The surface covered by this minibinder belonged to a GCN5-related N-acetyltransferase. It ran from a group of helices rich in aromatic side chains, across neighboring strands, to an edge carrying acidic residues. The binder, 71 residues long, met it with three helices and the loops at its ends.

The target sequence: MEKRIEIRRATENDIAPIAAIGRQTFEETFSDTNTEEDMRKYISENFTEEKIAKEISGSESIFLIALHDGTAAAYMKLNTGSAQTEKQGDALEIQRLYVAASKKGMGIGRRMIASAEEIARVRGLCRIWLGVWEHNEPALAFYKKCGFRVFSSHDFVLGTDRQTDMLMEKNI

The starting binder: MFFFKFLEAMLKILEELGFTESEIKRLEKLFRKARAKHKKDPFEFLRYMQRFLSYFRKLLRKRGLRYRFFQ

Folding the sequences together gives this model.
Amino acid sequence: MEKRIEIRRATENDIAPIAAIGRQTFEETFSDTNTEEDMRKYISENFTEEKIAKEISGSESIFLIALHDGTAAAYMKLNTGSAQTEKQGDALEIQRLYVAASKKGMGIGRRMIASAEEIARVRGLCRIWLGVWEHNEPALAFYKKCGFRVFSSHDFVLGTDRQTDMLMEKNI
Amino acid sequence: MFFFKFLEAMLKILEELGFTESEIKRLEKLFRKARAKHKKDPFEFLRYMQRFLSYFRKLLRKRGLRYRFFQ
Repeated sequence: MEKRIEIRRATENDIAPIAAIGRQTFEETFSDTNTEEDMRKYISENFTEEKIAKEISGSESIFLIALHDGTAAAYMKLNTGSAQTEKQGDALEIQRLYVAASKKGMGIGRRMIASAEEIARVRGLCRIWLGVWEHNEPALAFYKKCGFRVFSSHDFVLGTDRQTDMLMEKNI
Repeated sequence: MFFFKFLEAMLKILEELGFTESEIKRLEKLFRKARAKHKKDPFEFLRYMQRFLSYFRKLLRKRGLRYRFFQ
């Protein structure tokens, strides 16, 4: 069976698979630690469908879902206006981009970025921006390949907290 | 959460294991940020914990140590 990727806006029917992708992504991080059970419990109690439902219902946030042969493979949370985690004006923030581990390497992330760019263009927004941890070298490399560039190092702009994230942007 | 007690104990012995002051301060900053988000913003808590573990594992690998040494 040929595999096919579809990217669309998430609906209420996508809440459960979106929550599951999020939980799986974090659980994989702790799978080889002596804290794995404690973190798995915390994740199941706190990263719930109810929290995703609230976020999807927000008017300044847009959720995208990627389906691979009808199965949820990735999701993305986009923010505009006051939902943005930092004051960036008329821009589109990519707050989350999660690709299921079994679906990585298929170009899904790049295609979801392209979808976010189209949303920004349609809405007349001039920039897309995001934060990446300064030591997350794979993510920094990925976004640079997508045409993003660092516009703030946080080293000298926002004090001690700015030293943990690089802000990257792409003009639309 | 047992997790926080374990991490606090671990951070206190890092100088004895040859971690630099700068490395320890960065780990402590990530831990403090995670702890501050623990009840208020579970997503941010998990993001800071991912960063903590990623950096810590990198430092252990540089020294030929494994995370399980702190069980």

Every structure was computed, and every verdict on binding came from a predicted interface score, not an experiment. Each variant was built on the baseline, the best design up to that point, and compared with it.

## Variant 1: position 29

We begin in the binder's second helix, where K to R at position 29 left predicted binding unchanged. The lysine had rested on the target's T160 and hydrogen-bonded to its backbone, while the arginine only grazed Q163. That bond seemed dispensable, and the starting design remained the baseline.

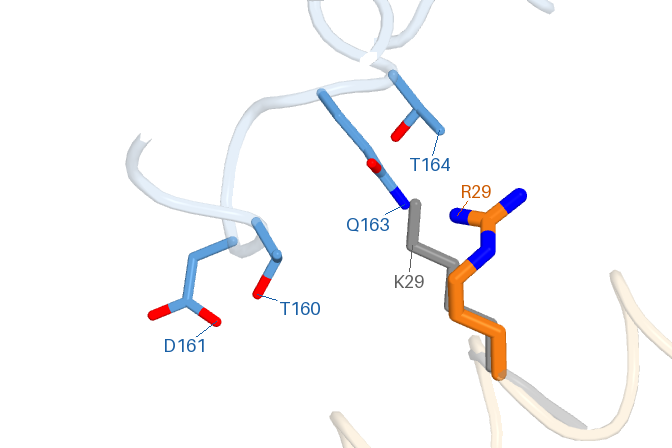
K to R at position 29 near target T160, D161 and Q163, with the old side chain gray, the new one orange and target residues blue. Dashes in these pictures mark polar contacts in a single prediction; the text goes by what most predictions agree on, which may be fewer bonds.

## Variant 2: position 58

K to A at position 58, in the third helix, ranked about level and was not kept. Neither side chain held a steady contact with the target, so there was apparently little to lose.

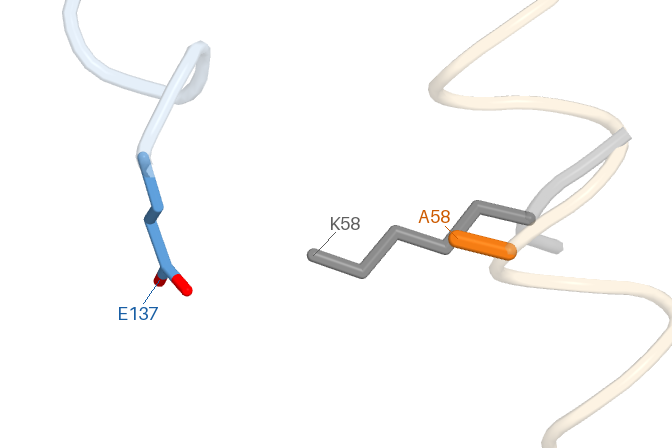
K to A at position 58, with target E137.

## Variant 3: position 57

Next door, R to Y at position 57 was neither favored nor disfavored by the calculation. The arginine had formed a salt bridge with target D32 and a hydrogen bond to the backbone of T29; the tyrosine merely brushed D32 and T33. The binder's F70 picked up target N34, perhaps compensating. The baseline kept its arginine.

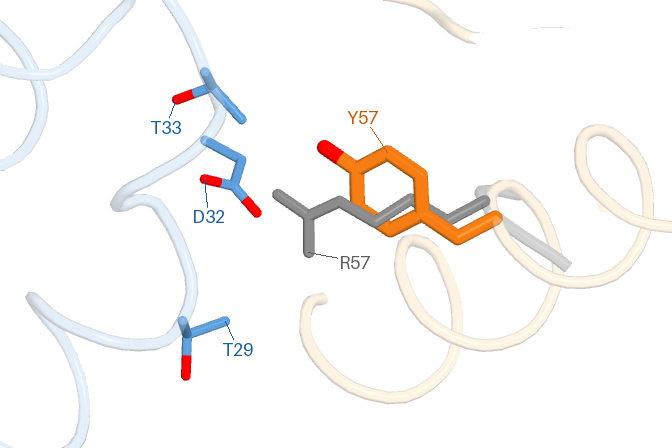
R to Y at position 57, with target T29, D32 and T33.

## Variant 4: position 33

K to F at position 33, in the second helix, was predicted to boost binding greatly. The lysine had touched only target D161, forming a salt bridge. The phenylalanine lay against F156, V157, L158, D161, R162 and Q163. Around it, the binder's L30 and Y48 reached target Q163, and its A36 reached L158. Covering this partly hydrophobic stretch with a ring was probably worth more than one charge pair. This became the baseline.

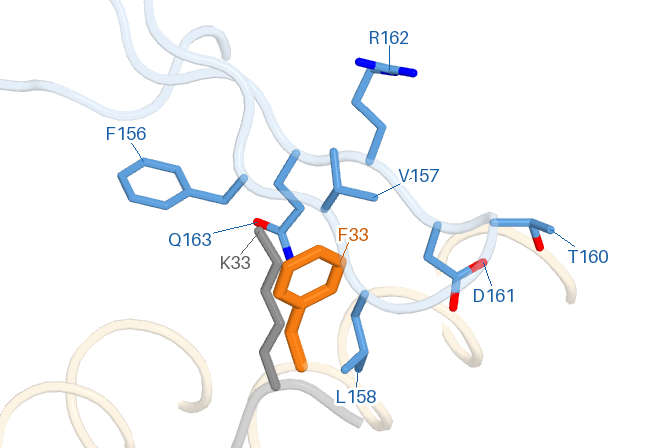
K to F at position 33, with target F156, V157, L158, D161, R162 and Q163.

## Variant 5: positions 46 and 67

Together, L to M at position 46 and Y to F at position 67 were superior by the score. In the third helix, the leucine had contacted target F26, T29 and F47. Methionine gave up T29 but added F30, Y42 and I43, plausibly because its flexible chain could settle among the rings. In the terminal loop, position 67 kept target T33 and added D32. Neither edit could be credited alone, and both were carried forward.

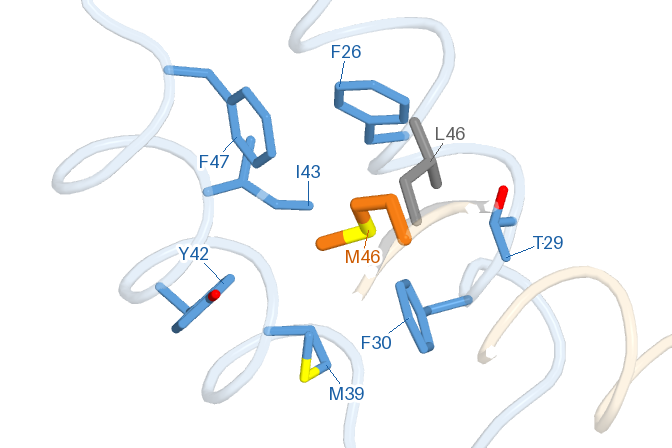
L to M at position 46, with target F26, F30, Y42, I43 and F47.

## Variant 6: positions 2 and 3

In the first helix, F to M at position 2 and F to M at position 3 made no real difference to predicted binding. Position 2 went from skimming target D38 to a backbone hydrogen bond with it. Position 3 retained its own such bond and its packing against F30, T35 and M39, suggesting that a ring was optional there. Neither edit was adopted.

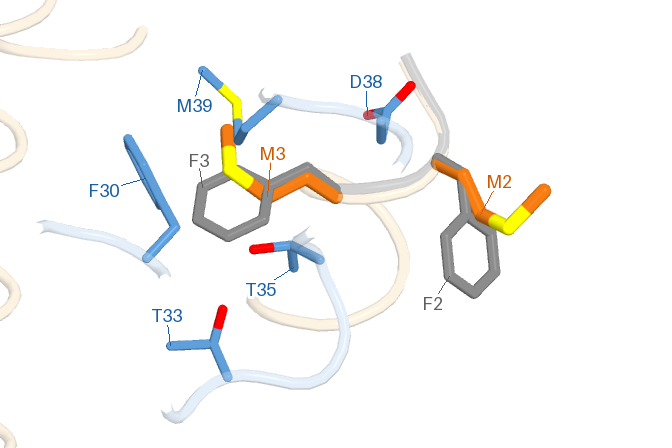
F to M at positions 2 and 3, with target F30, T35, D38 and M39.

## Variant 7: position 30

L to F at position 30, in the second helix, scored about the same. The ring kept leucine's contact with target Q163 and added W133, but the binder's third helix both gained and lost contacts. These changes may have canceled out, and the baseline stood.

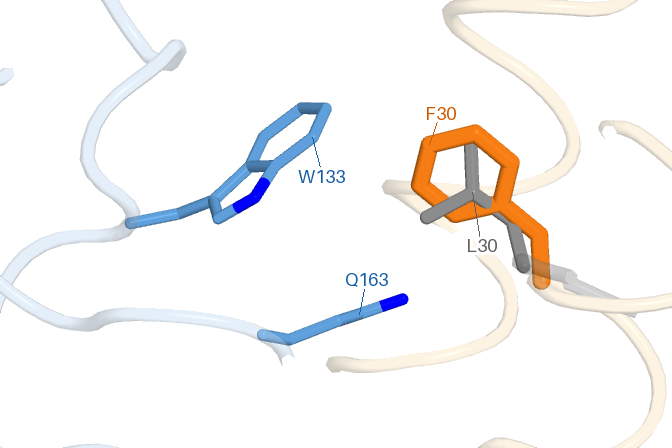
L to F at position 30, with target W133 and Q163.

## Variant 8: position 57

R to A at position 57 was disfavored by the calculation and dropped. Alanine lost the links to target T29 and D32, and the binder's M1 and F3 slipped off target M39. Tyrosine had been tolerated on an earlier baseline without those links, so side-chain bulk may have mattered as well as charge.

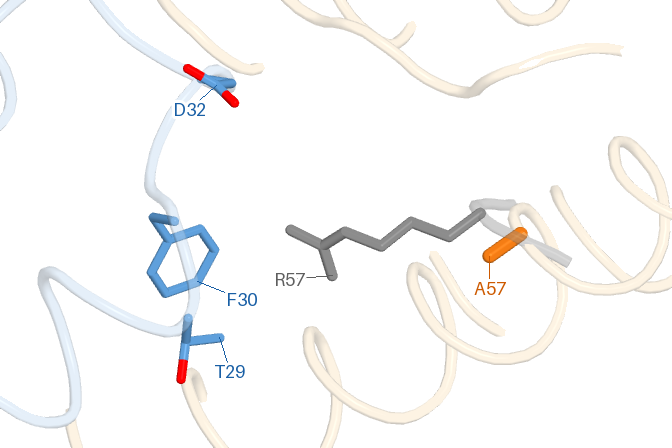
R to A at position 57, with target T29, F30 and D32.

## Variant 9: position 26

With R to A at position 26, in the second helix, predicted binding held steady. The arginine's hydrogen bond to target H135 disappeared, and alanine made no lasting contact. That bond apparently contributed little, and the baseline stayed.

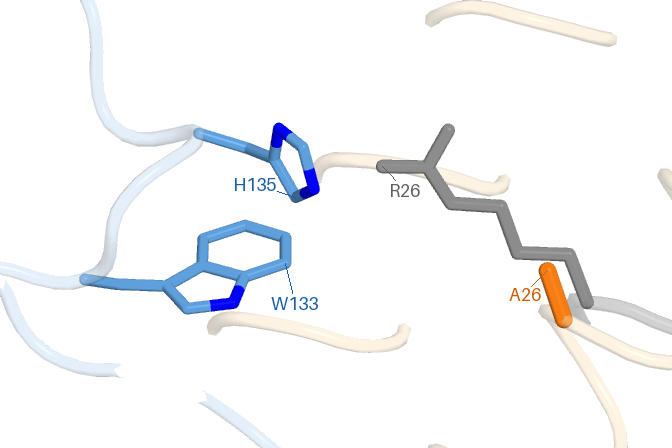
R to A at position 26, with target W133 and H135.

## Variant 10: positions 30 and 53

L to I at position 30, paired with L to H at position 53, ranked lower and was set aside. Position 30 traded target Q163 for W133. In the third helix, histidine touched T29 and F30 just as leucine had. A polar ring may have suited that hydrophobic spot less well, but the contacts did not single out either edit.

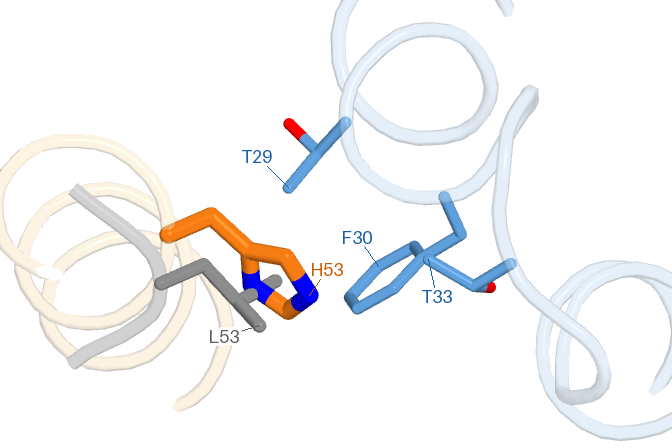
L to H at position 53, with target T29, F30 and T33.

## Variant 11: position 46

M to F at position 46 was predicted to diminish binding. The ring kept target F26 but exchanged F30, Y42, I43 and F47 for T25, T29 and Y98, while the binder's Q50 lost its packing against T29. A rigid ring probably could not fit where methionine had, so methionine stayed.

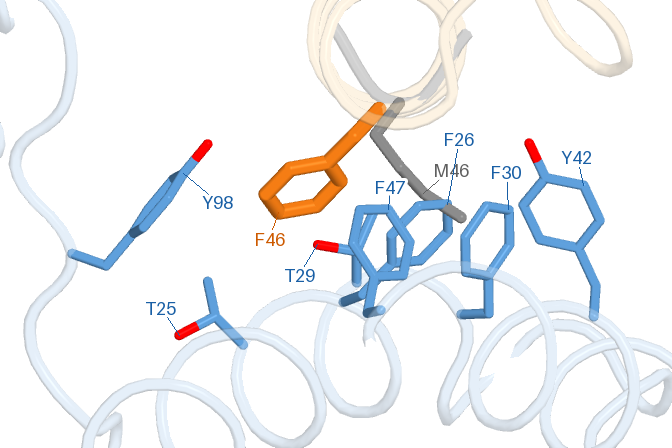
M to F at position 46, with target T25, F26, T29, F30, Y42, F47 and Y98.

## Variant 12: positions 32 and 33

R to M at position 32 with F to Q at position 33 was inferior by the score. Position 32 lost its salt bridge to target D161, and glutamine retained only L158 from the phenylalanine's broad footprint. The binder's L30, A36 and Y48 also lost their contacts. This fitted the earlier case for a ring at 33, though the missing bridge may have contributed. Both edits were discarded.

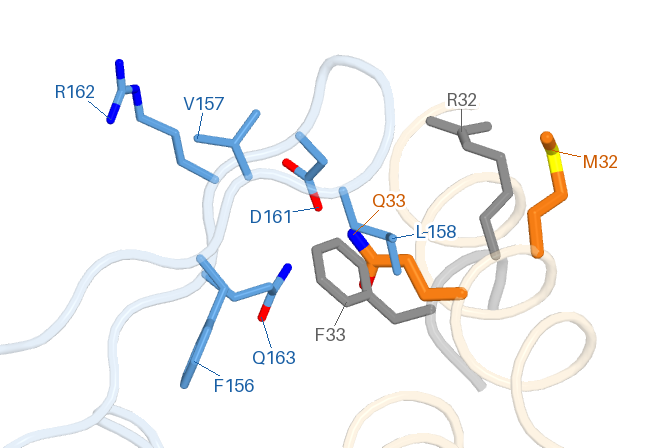
R to M at position 32 and F to Q at position 33, with the target stretch from F156 to L158 and D161 to Q163.

## Variant 13: positions 2 and 49

After F to Q at position 2 and M to R at position 49, predicted binding was sharply reduced, and the pair was rejected. The binder could no longer be placed reliably, so there were no new contacts to read. The binder's F2 had hardly met target D38, whereas its M49, in the third helix, had leaned on F30. A charge forced against that ring was the likelier cause, though it was not tested alone.

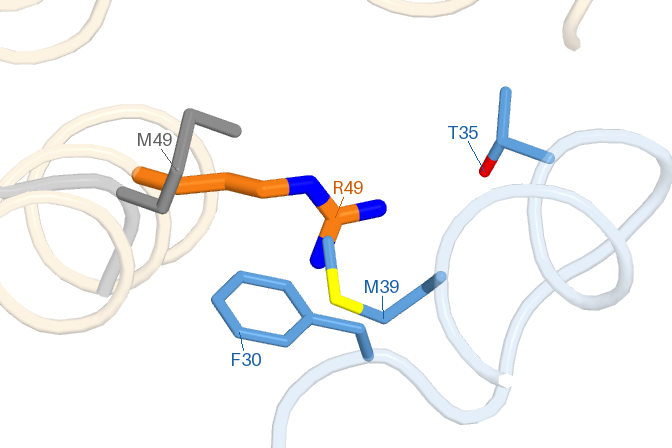
M to R at position 49, with target F30, T35 and M39.

## Variant 14: position 29

K to Q at position 29 left the ranking essentially unchanged and was not retained. In this baseline the lysine lay against target D161, which glutamine only skimmed. Again, this position seemed undemanding.

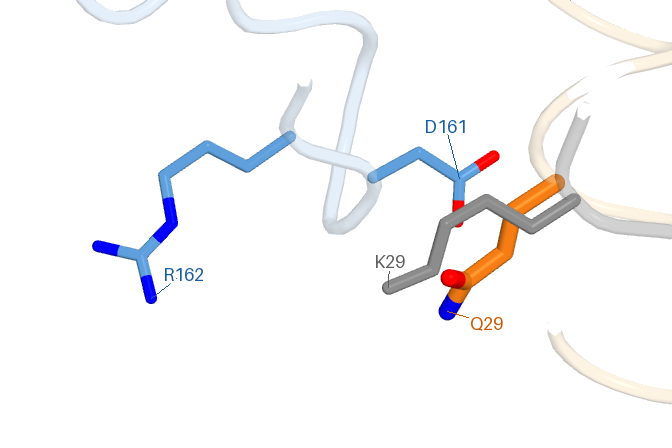
K to Q at position 29, with target D161 and R162.

## Variant 15: positions 45 and 48

F to Q at position 45 with Y to I at position 48, both in the third helix, ranked far lower. Position 45 swapped packing against target M39 and Y42 for a hydrogen bond to Y42, and position 48 let go of Q163. The whole binder shifted, suggesting that one or both rings had helped seat it. The baseline kept both rings.

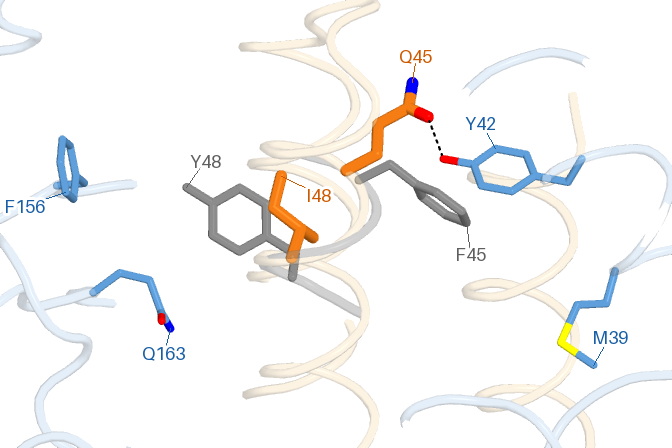
F to Q at position 45 and Y to I at position 48, with target M39, Y42, F156 and Q163.

## Variant 16: position 43

F to H at position 43, in the third helix, improved predicted binding. Phenylalanine had pressed against target F26, F47 and R96. Histidine left F26, kept the other two, added Y98, and hydrogen-bonded to both R96 and Y98. A ring able to pair with polar neighbors probably suited this spot better. The edit was kept.

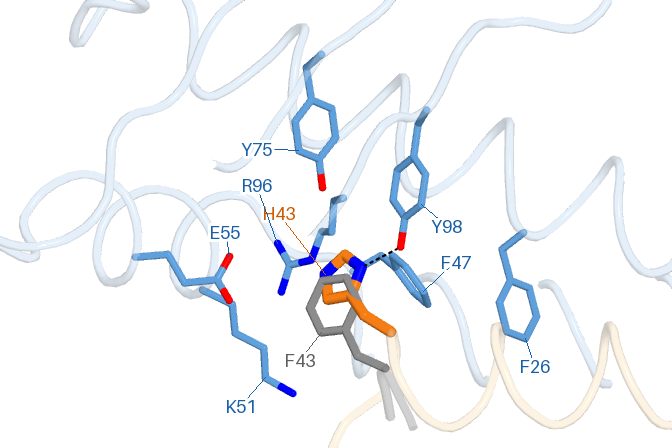
F to H at position 43, with target F26, F47, R96 and Y98.

## The overall best design

That variant was the best overall and ranked far above the start, with a confidently predicted interface. It carried K to F at position 33, F to H at position 43, L to M at position 46 and Y to F at position 67.

Its sequence: MFFFKFLEAMLKILEELGFTESEIKRLEKLFRFARAKHKKDPHEFMRYMQRFLSYFRKLLRKRGLRFRFFQ

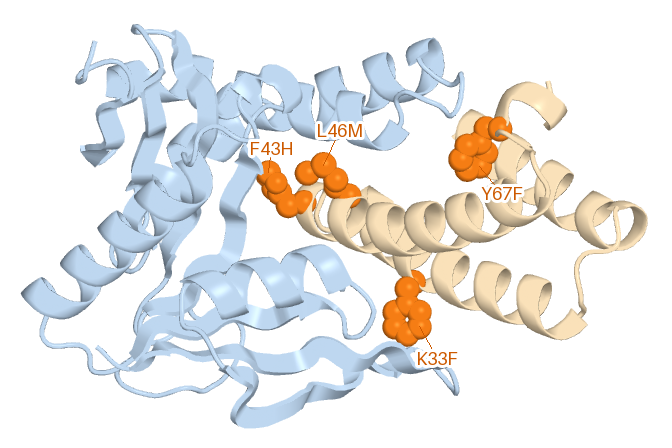
The final complex, with the target pale blue, the binder pale orange and side chains that differ from the start as orange spheres.

So what did this target want? The predictions favored an aromatic ring at binder position 33, covering the target from F156 to Q163, and a hydrogen-bonding ring at 43, beside R96 and Y98. They favored flexible methionine at 46, among the target's aromatic residues, which arrived together with phenylalanine at 67. Paired edits suggested keeping rings at 45 and 48 and hydrophobic side chains at 49 and 53, facing target F30. Position 57 did best with a large residue, while 26, 29 and 58 tolerated the changes tried.

The calculations argued against phenylalanine at 46 and alanine at 57 and, less directly, against polar or charged replacements at 33, 45, 49 and 53.